User: What is the target, and where does the binder sit on it?

Advisor: It is a DUF1488 domain-containing protein from Paraburkholderia. The site includes its helical residues E39, D40, V41, R63, T84, T85 and F87, plus D43 and a loop from I88 to K93. All structures and binding outcomes here are computed, not measured.

User: Here is the target sequence: MSSHLLIWAAVSHNSDGVVFQVRIAHGLQRFYVSRRVLEDVFDLERRASDARQLELFYQSLERIQVRASKKRSIASSDTVALLTTDFIPSGKKDSRSDLHTAARSAM

And the starting nanobody, numbered sequentially rather than by an antibody scheme: QVQLVESGGGLVQAGGSLRLSCAASGFISNINLIAWYRQAPGKEREWVAAIFRSINSTKYADSVKGRFTISRDNAKNTVYLQMNSLKPEDTAVYYCYVYTGDEYWGQGTQVTVSA

Co-folded model of the target and the binder:
């Protein structure tokens, strides 16, 4: 399950994606997923409404939170942008946690 | 039961080219992401190139930018990795990866670049 708790999410002022905040161990971290990322990674339709952007964000929340958790920087107090490349798995395996990949290569 | 099958690997001299292909042995619907990864001896598997569902969404690892090109032939449901200007450090097993909400991995194809 997600290691971070979502506190709030909202569409940006210019209807250009979703800003959200999560609780981390000792504070809060703000993230941003642009409209472009929603389109490229999550198949958002062109000219999607604010409501549609939020709907898709919540439908994809687990995937977004997993990627956000891997990009956090303690040195940064600003909003961390999630880029298209952040949604490409690194490919690395933790040899001790290989148990989490039950769906990998098996069908 | 669906499997991804890579082909096109082999032995090539430095400076040469190879074209890898990835095809599914059955039907896979709702493809969101297709990617190539590689694993060199003694190293962790690393991402090389990716294409999301949108044709304008190709991405590359810094180590291969300008030399490798990922492409997709939708009519053939096949993904390619064109590898040019190959270097010995490109030697690795190359894996095809597909994401639909589920993950699919190929068995890999060996690429060996000799000095």
């Amino acid at each position: 399950m997600s290691s971070h708790l979502l506190i709030w999410a909202a569409v940006s002022h210019n209807s250009d994606g979703v800003v959200f905040q999560v609780r981390i161990a000792h504070g809060l971290q703000r993230f941003y997923v642009s409209r472009r990322v929603l389109e490229d990674v999550f198949d958002l339709e062109r000219r999607a409404s604010d409501a549609r952007q939020l709907e898709l964000f919540y439908q994809s929340l687990e995937r977004i939170q997993v990627r956000a958790s891997k990009k956090r920087s303690i040195a940064s107090s600003d909003t961390v942008a999630l880029l298209t490349t952040d949604f490409i798995p690194s490919g690395k395996k933790d040899s001790r946690s290989d148990l989490h990949t039950a769906a990998r290569s098996a069908m | 039961q669906v499997q991804l099958v890579e082909s096109g690997g082999g032995l090539v001299q430095a400076g040469g080219s190879l074209r890898l292909s990835c095809a599914a042995s059955g039907f896979i619907s709702n493809i969101n992401l297709i990617a190539w990864y590689r694993q060199a001896p003694g190293k962790e598997r690393e991402w090389v190139a990716a294409i999301f569902r949108s044709i304008n969404s190709t991405k590359y690892a810094d180590s291969v930018k300008g030399r490798f090109t990922i492409s997709r032939d939708n009519a053939k449901n096949t993904v390619y990795l064109q590898m040019n200007s190959l270097k010995p450090e490109d030697t690795a097993v190359y894996y095809c990866y597909v994401y639909t909400g589920d993950e699919y991995w190929g068995q890999g194809t060996q690429v060996t670049v000799s000095a």

Binder I34, in CDR1, makes no steady target contact. Could I34M give a tighter hold?

Advisor: Yes, a tighter hold is predicted. M34 makes no steady contact either, so the contacts don't explain the gain. This variant becomes the reference, the design to beat.

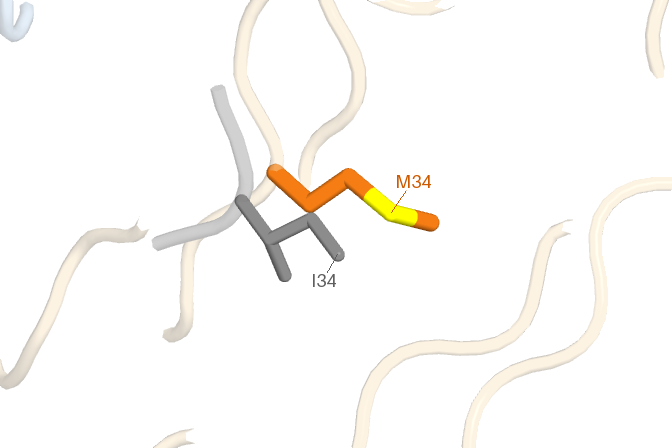
I34M, with no target residue close enough to draw; close-ups show old side chains gray, new ones orange and target residues blue. Dashes in these pictures mark polar contacts in a single prediction; only those that persist from model to model count as bonds in the text.

User: Binder L33 grazes target F87, I88 and P89, R53 forms a salt bridge with target D43, and K59 rests on target T84, T85 and I88. How does L33R/R53G/K59A compare?

Advisor: It probably underperforms the reference by far, with no reliable pose. Losing the bridge and putting charge beside a nonpolar loop could both contribute.

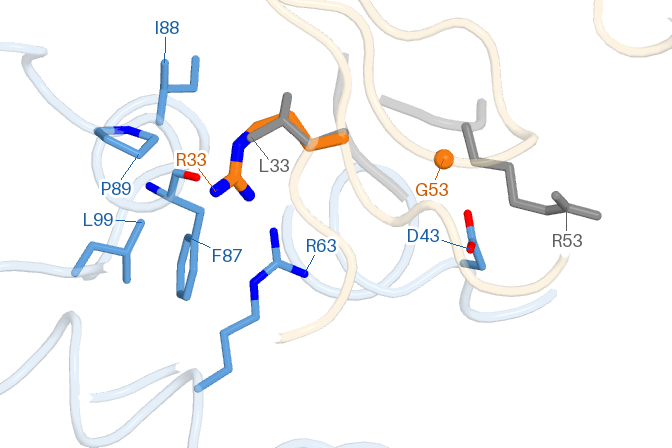
L33R and R53G near target D43, F87, I88 and P89.

User: Binder I55, in CDR2, has no steady contact. With I55T, is binding tightened or loosened?

Advisor: Seemingly neither. T55 meets target E39 and hydrogen-bonds to D40, while binder S54 gains a bond to target D43. These bonds may only repay the cost of displacing water. The reference stays.

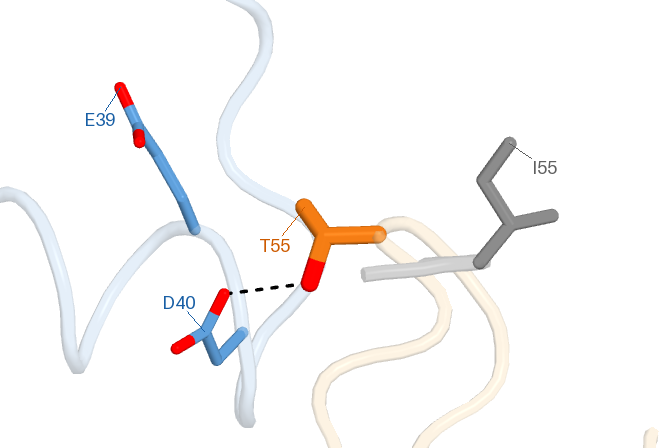
I55T beside target E39 and D40.

User: Binder A50 touches target I88, and Y99 lies against target R63. Would ordering A50Y/Y99W give me a better binder?

Advisor: No, a far worse one is expected, with no dependable pose. Both swaps add bulk, and either might crowd the interface.

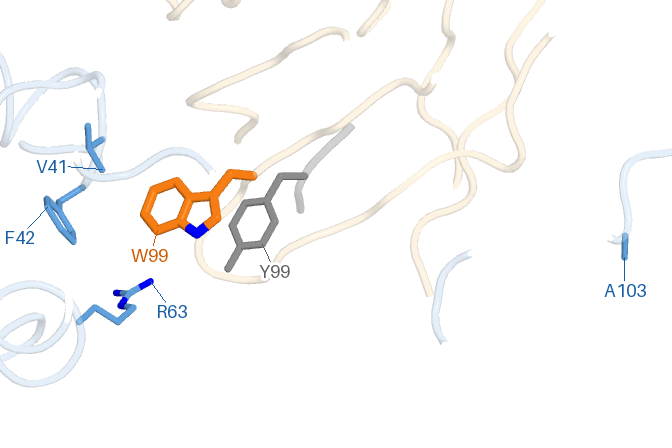
Y99W near target V41, F42 and R63.

User: Binder S54 brushes target E39, D40 and D43, S57 hydrogen-bonds to target D40, and E103 skims target P89 and H100. Does S54Y/S57T/E103S damage the interface?

Advisor: Yes, binding likely suffers badly, and no convincing pose emerges. Tyrosine may be too large at 54, though no swap is isolated.

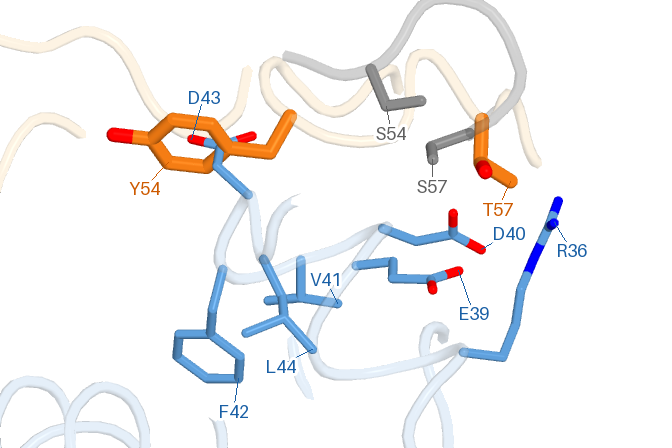
S54Y and S57T near target E39, D40 and D43.

User: Could S57L, replacing that serine bonded to target D40, tighten the hold?

Advisor: No, the modelled hold is looser. L57 touches D40 but cannot hydrogen-bond to it, and binder F52 loses target F87. In this background, the lost bond apparently goes uncompensated.

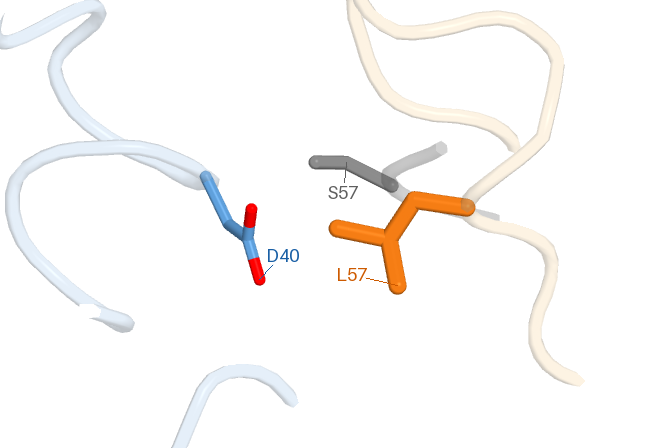
S57L beside target D40.

User: Binder I55 has no steady contact, while Y97, in CDR3, rests on target P89. How does I55T/Y97L compare?

Advisor: It probably outperforms the reference, and replaces it. The pose shifts: binder L97 and L33 meet target P89, T55 bonds to target D40, and S54 bonds to target D43 and the D40 backbone. Binder F52 loses target F87, and K59 loses target I88. Since I55T alone is neutral, Y97L seems to matter, by itself or through the pairing, perhaps letting the binder settle closer.

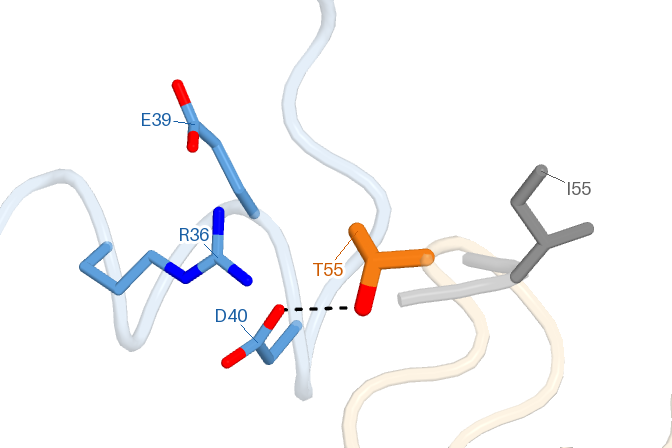
I55T near target R36, E39 and D40.

User: Binder F52, in CDR2, now sits against target D40, V41, T84 and I88. With F52H, is binding tightened or loosened?

Advisor: Greatly loosened, by the look of it. H52 keeps only D40, while binder L33 and K59 lose target P89 and T84 respectively. A smaller, polar ring presumably suits this largely nonpolar patch poorly.

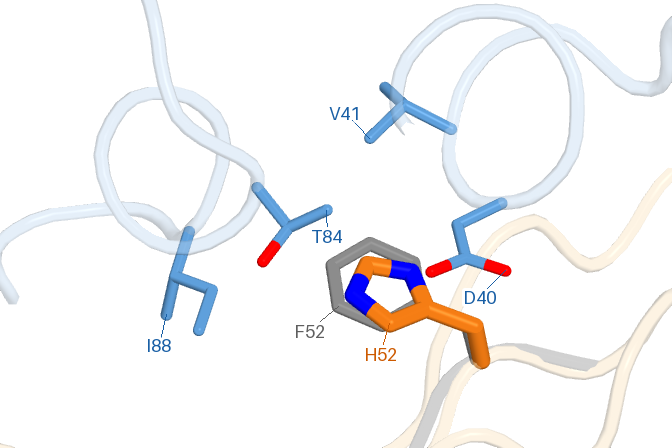
F52H among target D40, V41, T84 and I88.

User: Binder N32, in CDR1, hydrogen-bonds to target R63 and the V41 backbone, and S57 to target D40. Would ordering N32S/S57L give me a better binder?

Advisor: No, it is predicted to be far worse. S32 keeps only the R63 bond, and L57 trades its bond for contact with D40 and T84. Shedding polar anchors in both loops may be the cause.

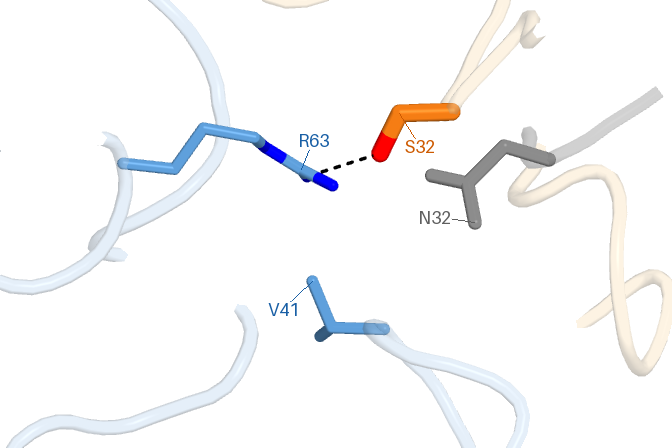
N32S beside target V41 and R63.

User: Binder N30 and N56 have no steady contacts, unlike N32 with its bonds to target V41 and R63. Does N30S/N32G/N56S damage the interface?

Advisor: Yes, binding likely suffers heavily. G32 only skims target D40 and V41, S30 grazes target D43, and S56 stays clear. Losing N32's bonds is the natural suspect, though unproven here.

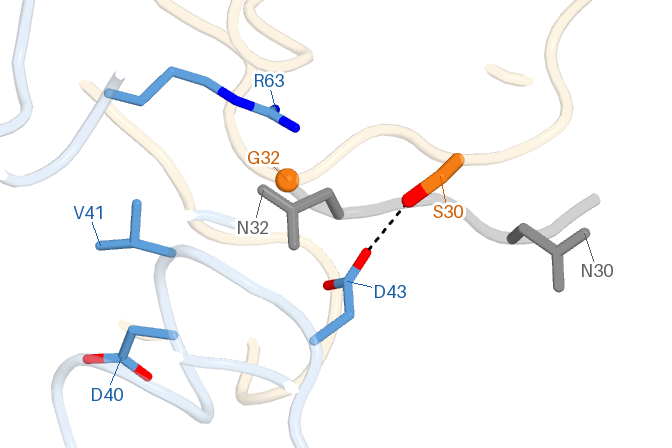
N32G and N30S near target D40, V41, D43 and R63.

User: Could N32S alone, at that link between target V41 and R63, tighten the hold?

Advisor: No, a looser hold is predicted. S32 bonds to the V41 backbone but misses R63. Asparagine's amide can donate and accept hydrogen bonds across a span that serine seems too short to cover.

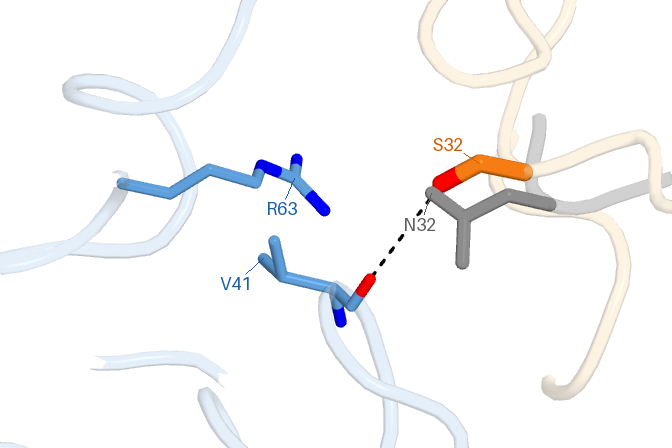
N32S with target V41 and R63.

User: Binder N32 links target V41 and R63, and F52 covers target D40, V41, T84 and I88. How does N32G/F52I compare?

Advisor: It probably falls far below the reference, with no trustworthy pose. Glycine removes the amide and isoleucine lacks the flat ring, so both anchors may be compromised.

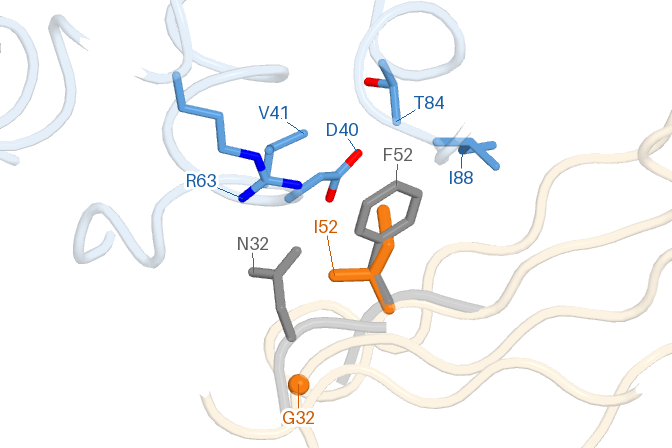
F52I and N32G near target V41, R63, T84 and I88.

User: Binder F52 covers that same patch, while R53 now only grazes target D43. With F52P/R53N, is binding tightened or loosened?

Advisor: Sharply loosened, it appears, and the pose is uncertain. Proline removes the aromatic surface and may distort CDR2.

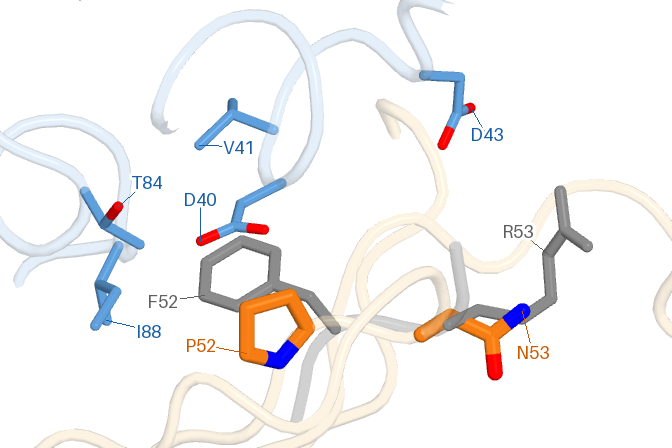
F52P and R53N near target V41, D43, T84 and I88.

User: Alongside N32 and F52 with those contacts, binder K59 touches target T84 and T85. Would ordering N32E/F52L/K59Y give me a better binder?

Advisor: No, a much worse one is expected. E32 forms a salt bridge with target R63, and Y59 bonds to target D40 and T84. But the V41 backbone bond disappears, L52 misses target V41 and I88, and binder T55 loses its packing. The new polar contacts apparently cannot cover those losses.

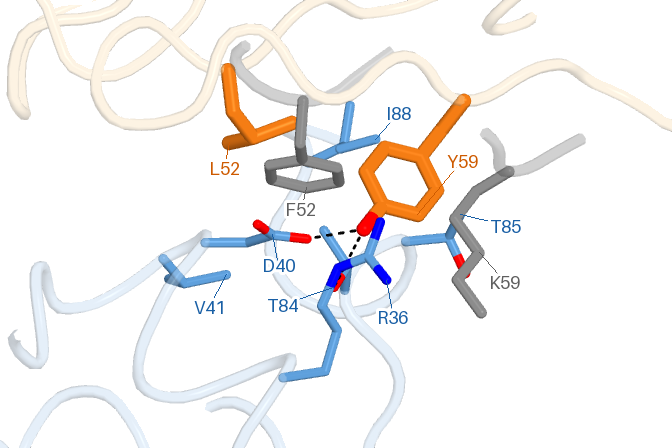
F52L and K59Y near target D40, V41, T84, T85 and I88.

User: Binder L33 touches target I88 and P89, and S54 bonds to target D43 and the E39 and D40 backbones. Does L33P/S54G damage the interface?

Advisor: Yes, binding likely suffers. P33 keeps only P89, and G54 just brushes D40. Binder N32 and T55 gain bonds to target D40, but N32 loses target R63 and Y37 loses packing against target P89. Proline may be disturbing its neighbor N32.

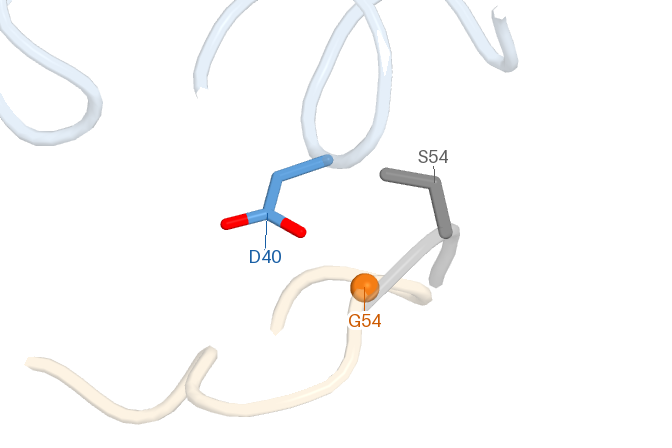
S54G beside target D40.

User: Binder R53 grazes target D43, S54 bonds around target E39, D40 and D43, and S57 bonds to target D40. Could R53F/S54A/S57L tighten the hold?

Advisor: Yes, the computed hold is tighter, making this the reference. F53 has no steady contact, A54 nestles against D43, and L57 meets target D40 and T84. The serines' bonds vanish, so the contacts don't readily explain the gain. S57L fares poorly in earlier variants, suggesting that its effect depends on context or that the other swaps outweigh it.

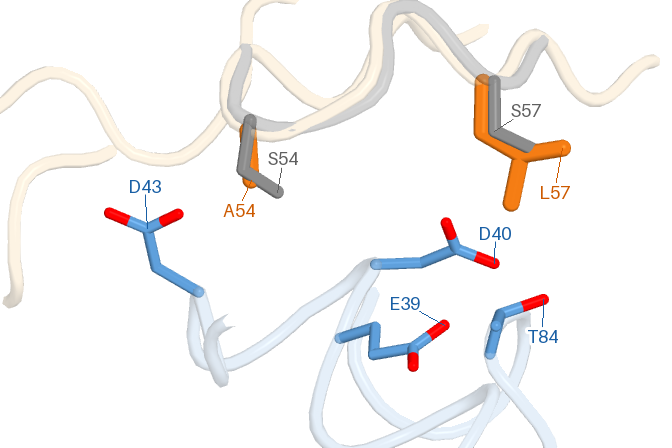
S54A and S57L near target E39, D40, D43 and T84.

User: Binder N32 still bonds to target V41 and R63, and F52 contacts target V41, T84 and I88. How does N32L/F52N compare?

Advisor: It probably underperforms the reference severely, with no credible pose. Leucine cannot make the amide's bonds, and asparagine likely suits the nonpolar patch poorly.

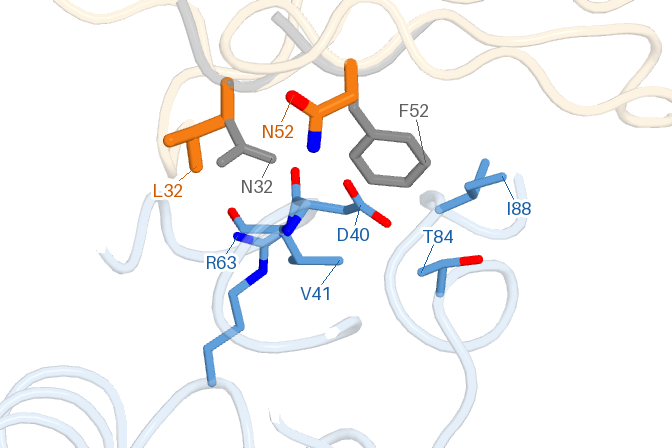
F52N and N32L near target V41, R63, T84 and I88.

User: Which design is best overall?

Advisor: The one carrying I34M/R53F/S54A/I55T/S57L/Y97L, predicted to bind far better than the start, with a confidently modelled interface.

Its sequence is: QVQLVESGGGLVQAGGSLRLSCAASGFISNINLMAWYRQAPGKEREWVAAIFFATNLTKYADSVKGRFTISRDNAKNTVYLQMNSLKPEDTAVYYCLVYTGDEYWGQGTQVTVSA

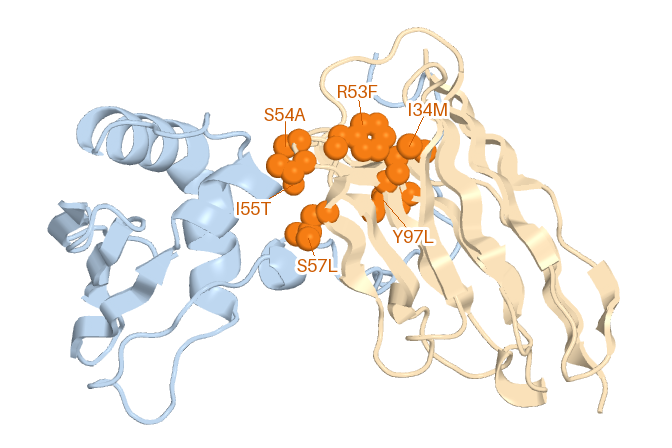
The final complex, with the target pale blue, the binder pale orange and side chains differing from the start as orange spheres.

User: What does this target want from a binder?

Advisor: The predictions favor asparagine at binder position 32, linking target R63 and the V41 backbone, and phenylalanine at 52, covering target V41, T84 and I88. Every variant altering either fares worse.

They also favor nonpolar contact along the target loop, with binder L33 and L97 at P89, and W47 and A50 at I88. Framework Y37 and R45, never swapped, bond to the backbone of target P89 and G91. Near target D40 and D43, the favored binder combination is a small A54, a hydrogen-bonding T55 and L57, accompanied by F53. Methionine is preferred at 34 despite making no steady contact.

The predictions argue against S57L on its own and, on evidence from combined swaps only, against bulk at 50, 54 or 99 and arginine or proline at 33. Extra hydrogen bonds or salt bridges do not by themselves make a better predicted binder.